Editing a nanobody against a bacterial DUF2141 protein

The surface this nanobody covers is a patch of loops, rich in aromatic and aliphatic side chains, on a bacterial DUF2141 domain-containing protein. All structures and outcomes here come from computation, and none has been measured in an experiment.

Target sequence: MKLLKLLTLSLLCTVLTVQAETLTVIVTGLENNHGEVQCSLYNKEGTIPDKELNKYYKMQRVSINGTQVKVIFKNLPKGRYAVNVFHDENNNSIIDKGLLMPEEGVGLSNFETINFFHLPNFKKASFLLAEDKEIQMKIIYF

Starting nanobody: DVQLVESGGGLVQPGGSLRLSCAASESLLEDNLVAWYRQGPGEQRELVAVITVGGKQQYADSVKGRFTISRDNAKNMVYLLMSNLRPEDTAVYYCNRGFLDPWGQGTQVTVSS

Modelled complex:
Amino acid sequence: MKLLKLLTLSLLCTVLTVQAETLTVIVTGLENNHGEVQCSLYNKEGTIPDKELNKYYKMQRVSINGTQVKVIFKNLPKGRYAVNVFHDENNNSIIDKGLLMPEEGVGLSNFETINFFHLPNFKKASFLLAEDKEIQMKIIYF
Amino acid sequence: DVQLVESGGGLVQPGGSLRLSCAASESLLEDNLVAWYRQGPGEQRELVAVITVGGKQQYADSVKGRFTISRDNAKNMVYLLMSNLRPEDTAVYYCNRGFLDPWGQGTQVTVSS
């Protein structure tokens, strides 16, 4: 009976500590429907900017069927997140150039554009996910 | 290898103007973001102005309204027009394709009365 109570309490604590939130990202501002959109989700300081597109927590690539793209991330713990969107028009993106890719469309949560004199970081780009949330992300072409 | 060459610096009085030029040995400036940096005496190198492939321009707050970056793709040139110069603008000026190139020799700008 004591061992069974310990097992049930442990299971209950595990269930109580897992929150399953949904983040929906609406991507706008696409100038064409060639290629794909990569939507990258970040949850840690020091991961933005992500020049090599390899520091994300989760990532989805989606085809473009119209003027907007909808990306859904399910089963997310509550916490702070940032989103980076990237329009890979030619599926040949080379990002080791640093500041910007000249012909690619990009977007970052909480930013209307990229200011080269005040580069973004995770703290500035992040938002709190405490319940199911929908955000809009506008892609900017430079 | 690509070499970027800065030119057009000199000695000017406060309130004067200069146009700096950034030239490349190959037609590479039109396909790249180009930036001007400067390094004053005893200072770290700082970003001054940026021009993107699409022609969008950004400036440091200290030079807004006084400096203009431009691109001439036919000549494979990027320019920095500096107006209303101040002693604080005294520096060696460098151009670079963001951070892709080794730093050139730069061009000295000296603003003194």

Numbering is sequential along each chain, rather than by an antibody scheme. Each step edits the running best, initially the starting nanobody, and is compared with it.

1. What does p.Phe99Tyr do in CDR3? Predicted binding hardly changes, so the edit is dropped. The binder's Phe99 rests against target Gly98 and Leu99, whereas tyrosine only grazes Leu99, suggesting that this packing contributes little.

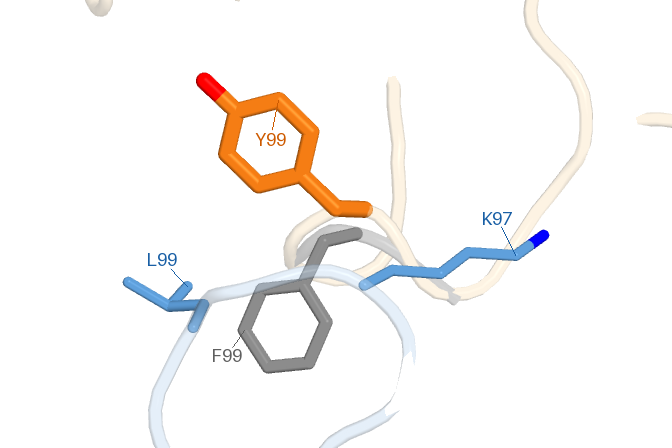
Edit p.Phe99Tyr near target Lys97 and Leu99, with the old side chain gray, the new one orange and target residues blue. Throughout, dashed lines are the polar contacts of just the one model drawn; some don't hold up in repeat predictions, and the text doesn't count them.

2. How does p.Gln58Val/p.Phe99Tyr fare? The pair is predicted to diminish binding sharply and is discarded. No reliable bound arrangement emerges. In CDR2, Gln58 hydrogen-bonds to the backbone of target Ile114 and Phe116 and lies against Phe116 and Phe117. Valine's side chain cannot form those bonds, and since tyrosine alone was tolerated, losing glutamine is the likely cause.

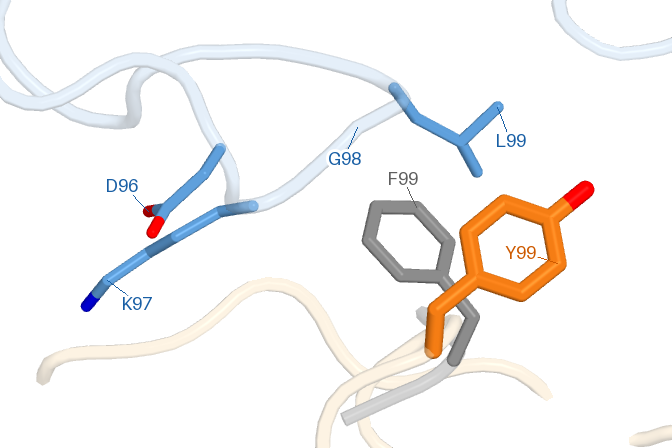
Edit p.Phe99Tyr, overlaid on the earlier pose, beside target Asp96, Lys97, Gly98 and Leu99.

3. What follows from p.Lys56Ile/p.Tyr59Val in CDR2? Modelled binding is about the same, and neither edit is kept. Lys56 brushes target Ile140 and Tyr141, while isoleucine settles against Phe142. Either residue at binder position 59 only skims target Phe117. Binder Asp61 gains a hydrogen bond to target His118, but the added contacts bring no net benefit.

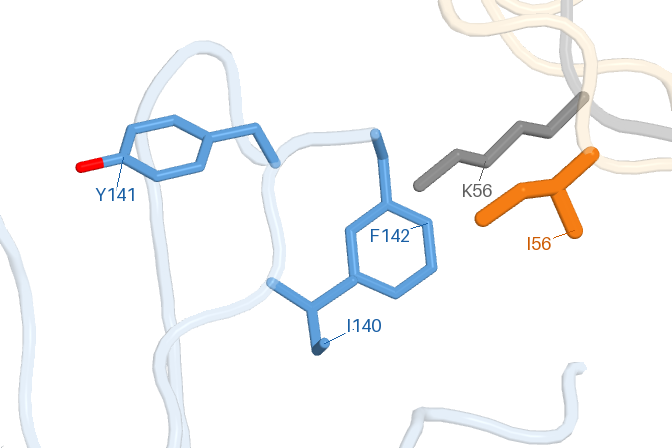
Edit p.Lys56Ile with target Ile140, Tyr141 and Phe142.

4. What about p.Leu33Ile/p.Phe99Glu? The prediction is essentially unchanged, and the running best stands. In CDR1, position 33 trades target Phe116 for Met101 and Phe142, and the binder's framework Leu47 also reaches Met101. Glu99 makes no lasting contact, so the binder's ring there seems dispensable, unless the other changes compensate.

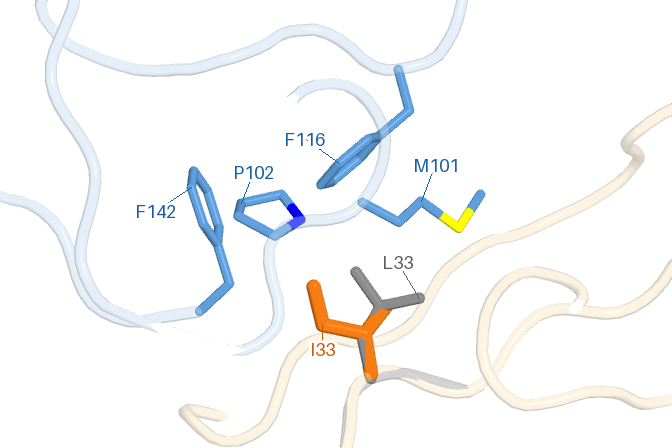
Edit p.Leu33Ile among target Met101, Pro102, Phe116 and Phe142.

5. How does p.Gly54Arg affect CDR2? It is predicted to boost binding and becomes the running best. Glycine scarcely reaches target Phe142. Arginine forms a salt bridge with target Glu31, lies against Tyr141 and Phe142, and makes a backbone-to-backbone hydrogen bond with Phe142. Its long, positively tipped side chain plausibly suits a site where aromatic rings neighbour an acid.

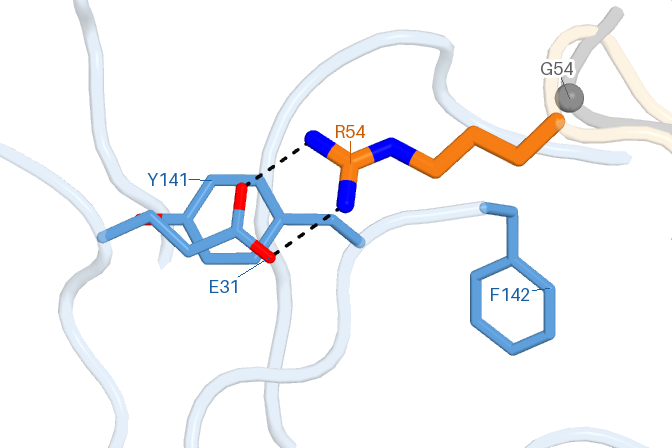
Edit p.Gly54Arg with target Glu31, Tyr141 and Phe142.

6. What happens with p.Thr52Ser, also in CDR2? Computed binding stays level, so threonine remains. Both residues touch target Phe142, but here only threonine hydrogen-bonds to its backbone. Neither that bond nor threonine's methyl group appears essential.

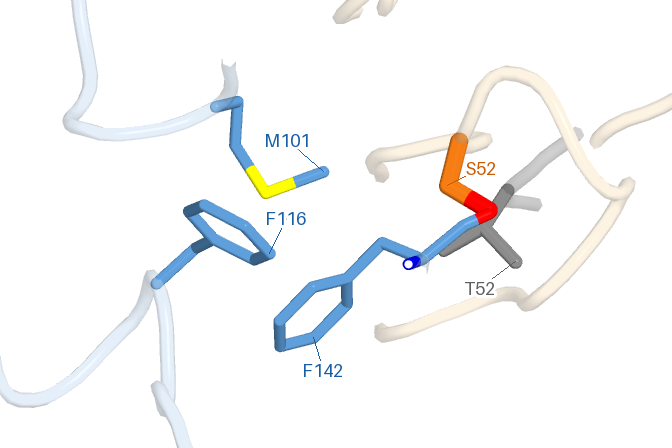
Edit p.Thr52Ser near target Met101, Phe116 and Phe142.

7. Where does p.Gln58Trp/p.Arg97Thr lead? These edits are predicted to diminish binding greatly and are set aside. The variant cannot be placed on the target with confidence. Arg97, in CDR3, had no stable contact, whereas Gln58 bonded to the backbone of target Ile114 and Phe116. Bulky tryptophan probably cannot reproduce that fit, although the two edits are not separated.

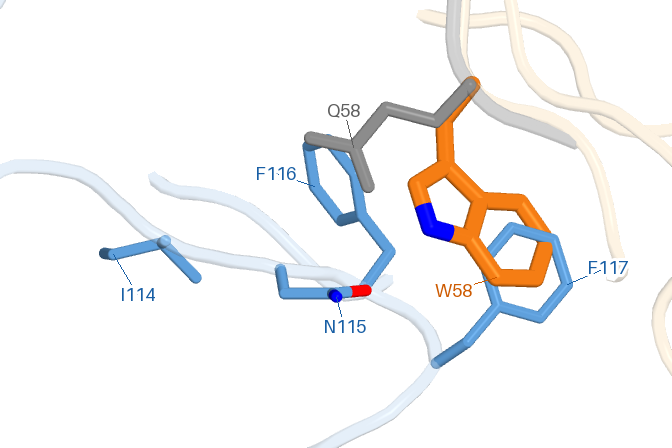
Edit p.Gln58Trp, overlaid on the earlier pose, beside target Ile114, Asn115, Phe116 and Phe117.

8. What is the effect of p.Gly98Leu in CDR3? A boost in binding is predicted, and the edit joins Arg54 in the running best. Glycine only brushes target Leu99. Leucine reaches target Phe116, and binder Phe99 gains contact with target Leu119. Covering more of this hydrophobic patch likely explains the gain.

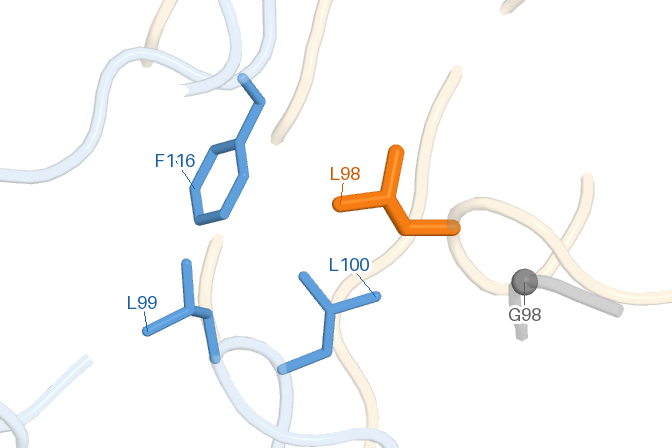
Edit p.Gly98Leu with target Leu99, Leu100 and Phe116.

9. How does CDR1 respond to p.Leu33Asn? Expected binding is much as before, and leucine stays. The polar asparagine gives up close packing on target Phe116 for glancing contacts with target Leu100, Pro102, Phe116 and Phe142. Binder Phe99 now meets Phe116, perhaps making up the difference.

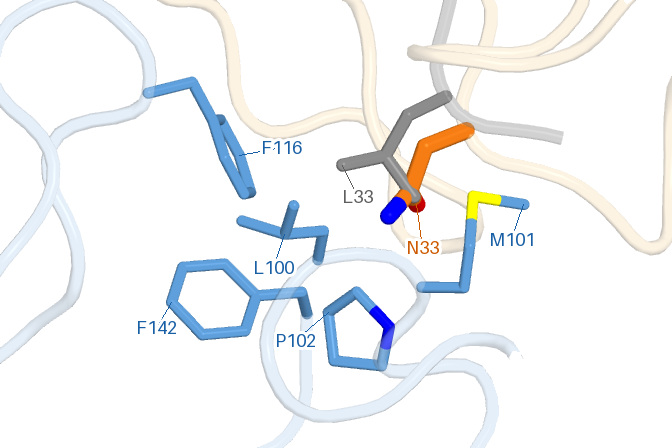
Edit p.Leu33Asn among target Leu100, Met101, Pro102, Phe116 and Phe142.

10. What comes of p.Val50Asp/p.Tyr59Pro in CDR2? The pair is predicted to diminish binding severely and is rejected. No dependable complex is modelled. Val50 sits against target Phe116 and Phe117, where burying a charge should be costly. Tyr59 barely reaches Phe117, but proline could distort the backbone beside binder Gln58. Either edit, or both, may be responsible.

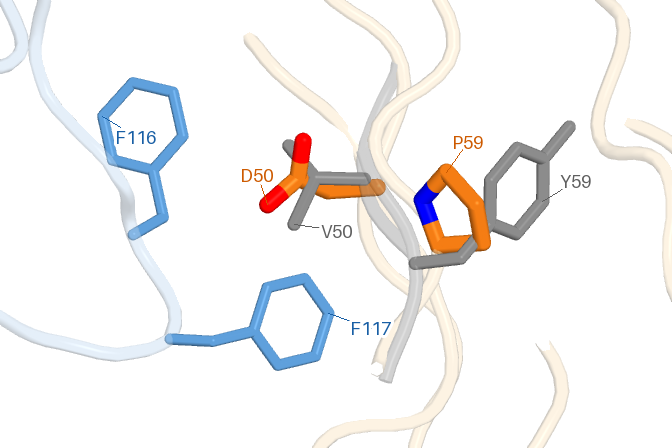
Edits p.Val50Asp/p.Tyr59Pro, overlaid on the earlier pose, beside target Phe116 and Phe117.

11. What does p.Asp31Ala/p.Thr52Ala do? Predicted binding holds steady, and the pair is not retained. The binder's Asp31, in CDR1, lies near the similarly charged target Glu103; alanine removes that pairing and grazes Pro102. Ala52 still contacts target Phe142, and binder Phe99 picks up Phe116. Removing the charge is evidently not enough in this combination.

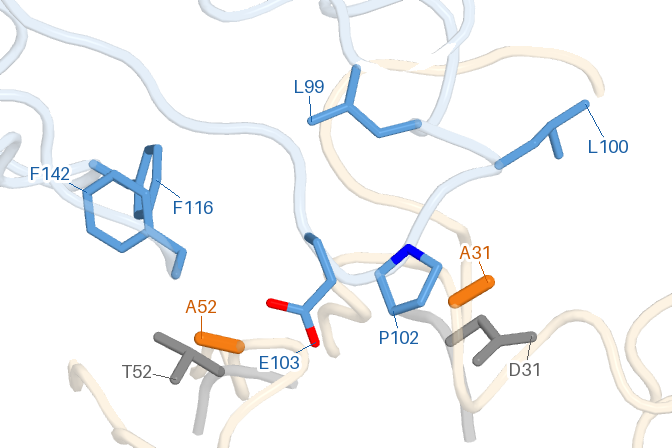
Edits p.Asp31Ala/p.Thr52Ala near target Pro102, Glu103, Phe116 and Phe142.

12. How does p.Phe99Trp compare? It makes little predicted difference, so phenylalanine stays. The larger ring preserves the contacts with target Leu100 and Leu119 and adds Phe116. As with earlier edits here, the identity of this side chain seems to matter little.

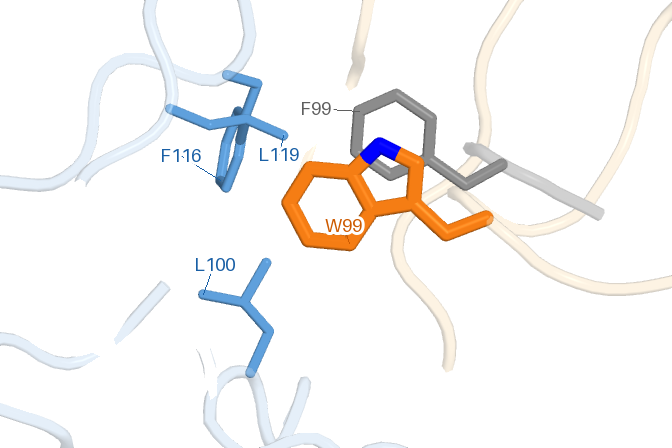
Edit p.Phe99Trp with target Leu100, Phe116 and Leu119.

13. What results from p.Asp31Ile/p.Thr52Ser? Together they are predicted to boost binding, and both enter the running best. Ile31 removes the negative charge near target Glu103 and lightly touches Pro102. Ser52 keeps the packing on target Phe142 and adds a hydrogen bond to its backbone. Binder Lys56 gains contact with Phe142 and binder Leu100 with target Leu99, while binder Phe99 leaves target Leu100. Serine alone was neutral in an earlier design, and isoleucine is not tested alone, so the credit belongs to the pair.

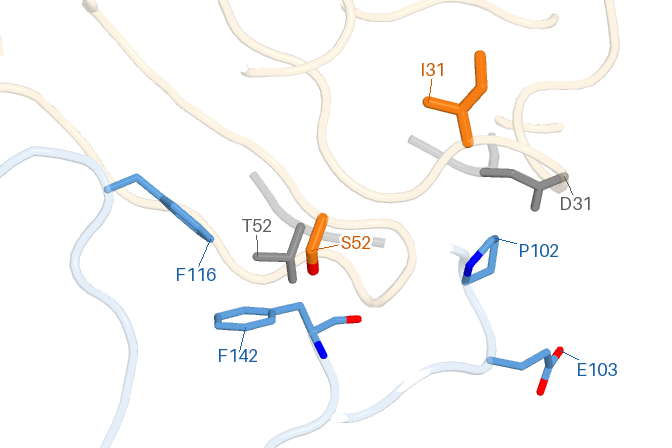
Edits p.Asp31Ile/p.Thr52Ser near target Pro102, Glu103, Phe116 and Phe142.

14. What about p.Arg97Ile in CDR3? This edit is predicted to diminish binding, and arginine is retained. Arg97 now lies against target Leu99. Isoleucine makes no persistent contact, and binder Leu100 loses its hold on that same residue. The shorter, branched side chain may lack the reach, or may shift the loop.

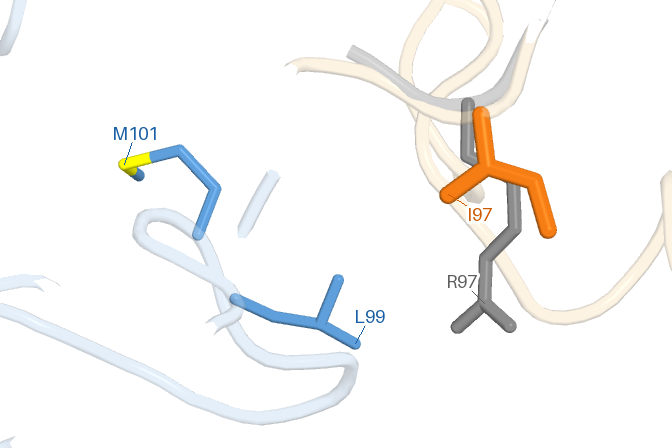
Edit p.Arg97Ile near target Leu99 and Met101.

15. How does p.Leu29Met/p.Phe99Leu fare? Modelled binding barely moves, leaving the running best as it is. In CDR1, methionine skims target Pro102 just as leucine does. The binder's new Leu99 keeps phenylalanine's contact with target Lys51 but loses Leu119, at no apparent cost.

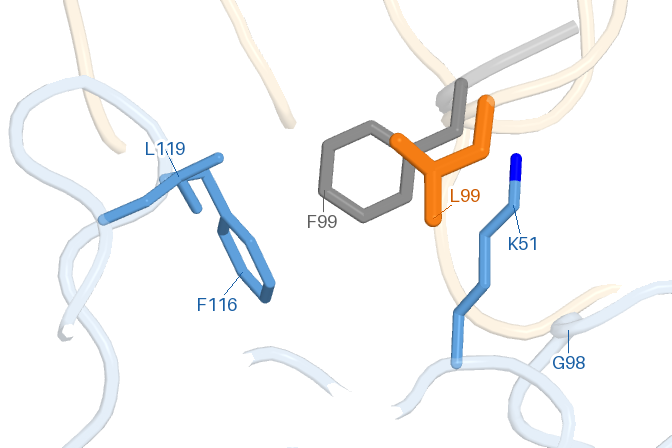
Edit p.Phe99Leu with target Lys51, Gly98, Phe116 and Leu119.

The best design overall comes from step 13 and carries p.Asp31Ile/p.Thr52Ser/p.Gly54Arg/p.Gly98Leu. These edits are predicted to boost binding greatly over the start, and the interface is modelled with confidence.

Final nanobody: DVQLVESGGGLVQPGGSLRLSCAASESLLEINLVAWYRQGPGEQRELVAVISVRGKQQYADSVKGRFTISRDNAKNMVYLLMSNLRPEDTAVYYCNRLFLDPWGQGTQVTVSS

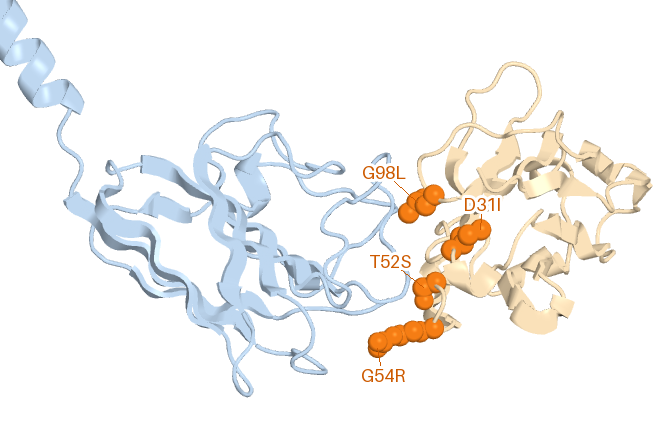
The final complex, with the target pale blue, the binder pale orange and side chains that differ from the start as orange spheres.

The predictions favor a binder that covers target Phe116 and Phe117 with nonpolar side chains, here Leu47, Val50 and Ala60, with Leu98 added against Phe116. Alongside them, binder Gln58 supplies an amide that bonds to the target backbone. Around target Tyr141 and Phe142, they favor the long, positive Arg54, which also reaches target Glu31, and a small residue at binder position 52, best as serine paired with Ile31. Binder Asn32 and Lys56 add hydrogen bonds to the backbone of target Met101 and Tyr141, respectively, and Arg97 helps cover target Leu99.

Binder positions 33 and 99 tolerate varied side chains. The predictions argue against isoleucine at 97 and, with less certainty because those edits came in pairs, against replacing Gln58, putting an acid at 50 or introducing proline at 59.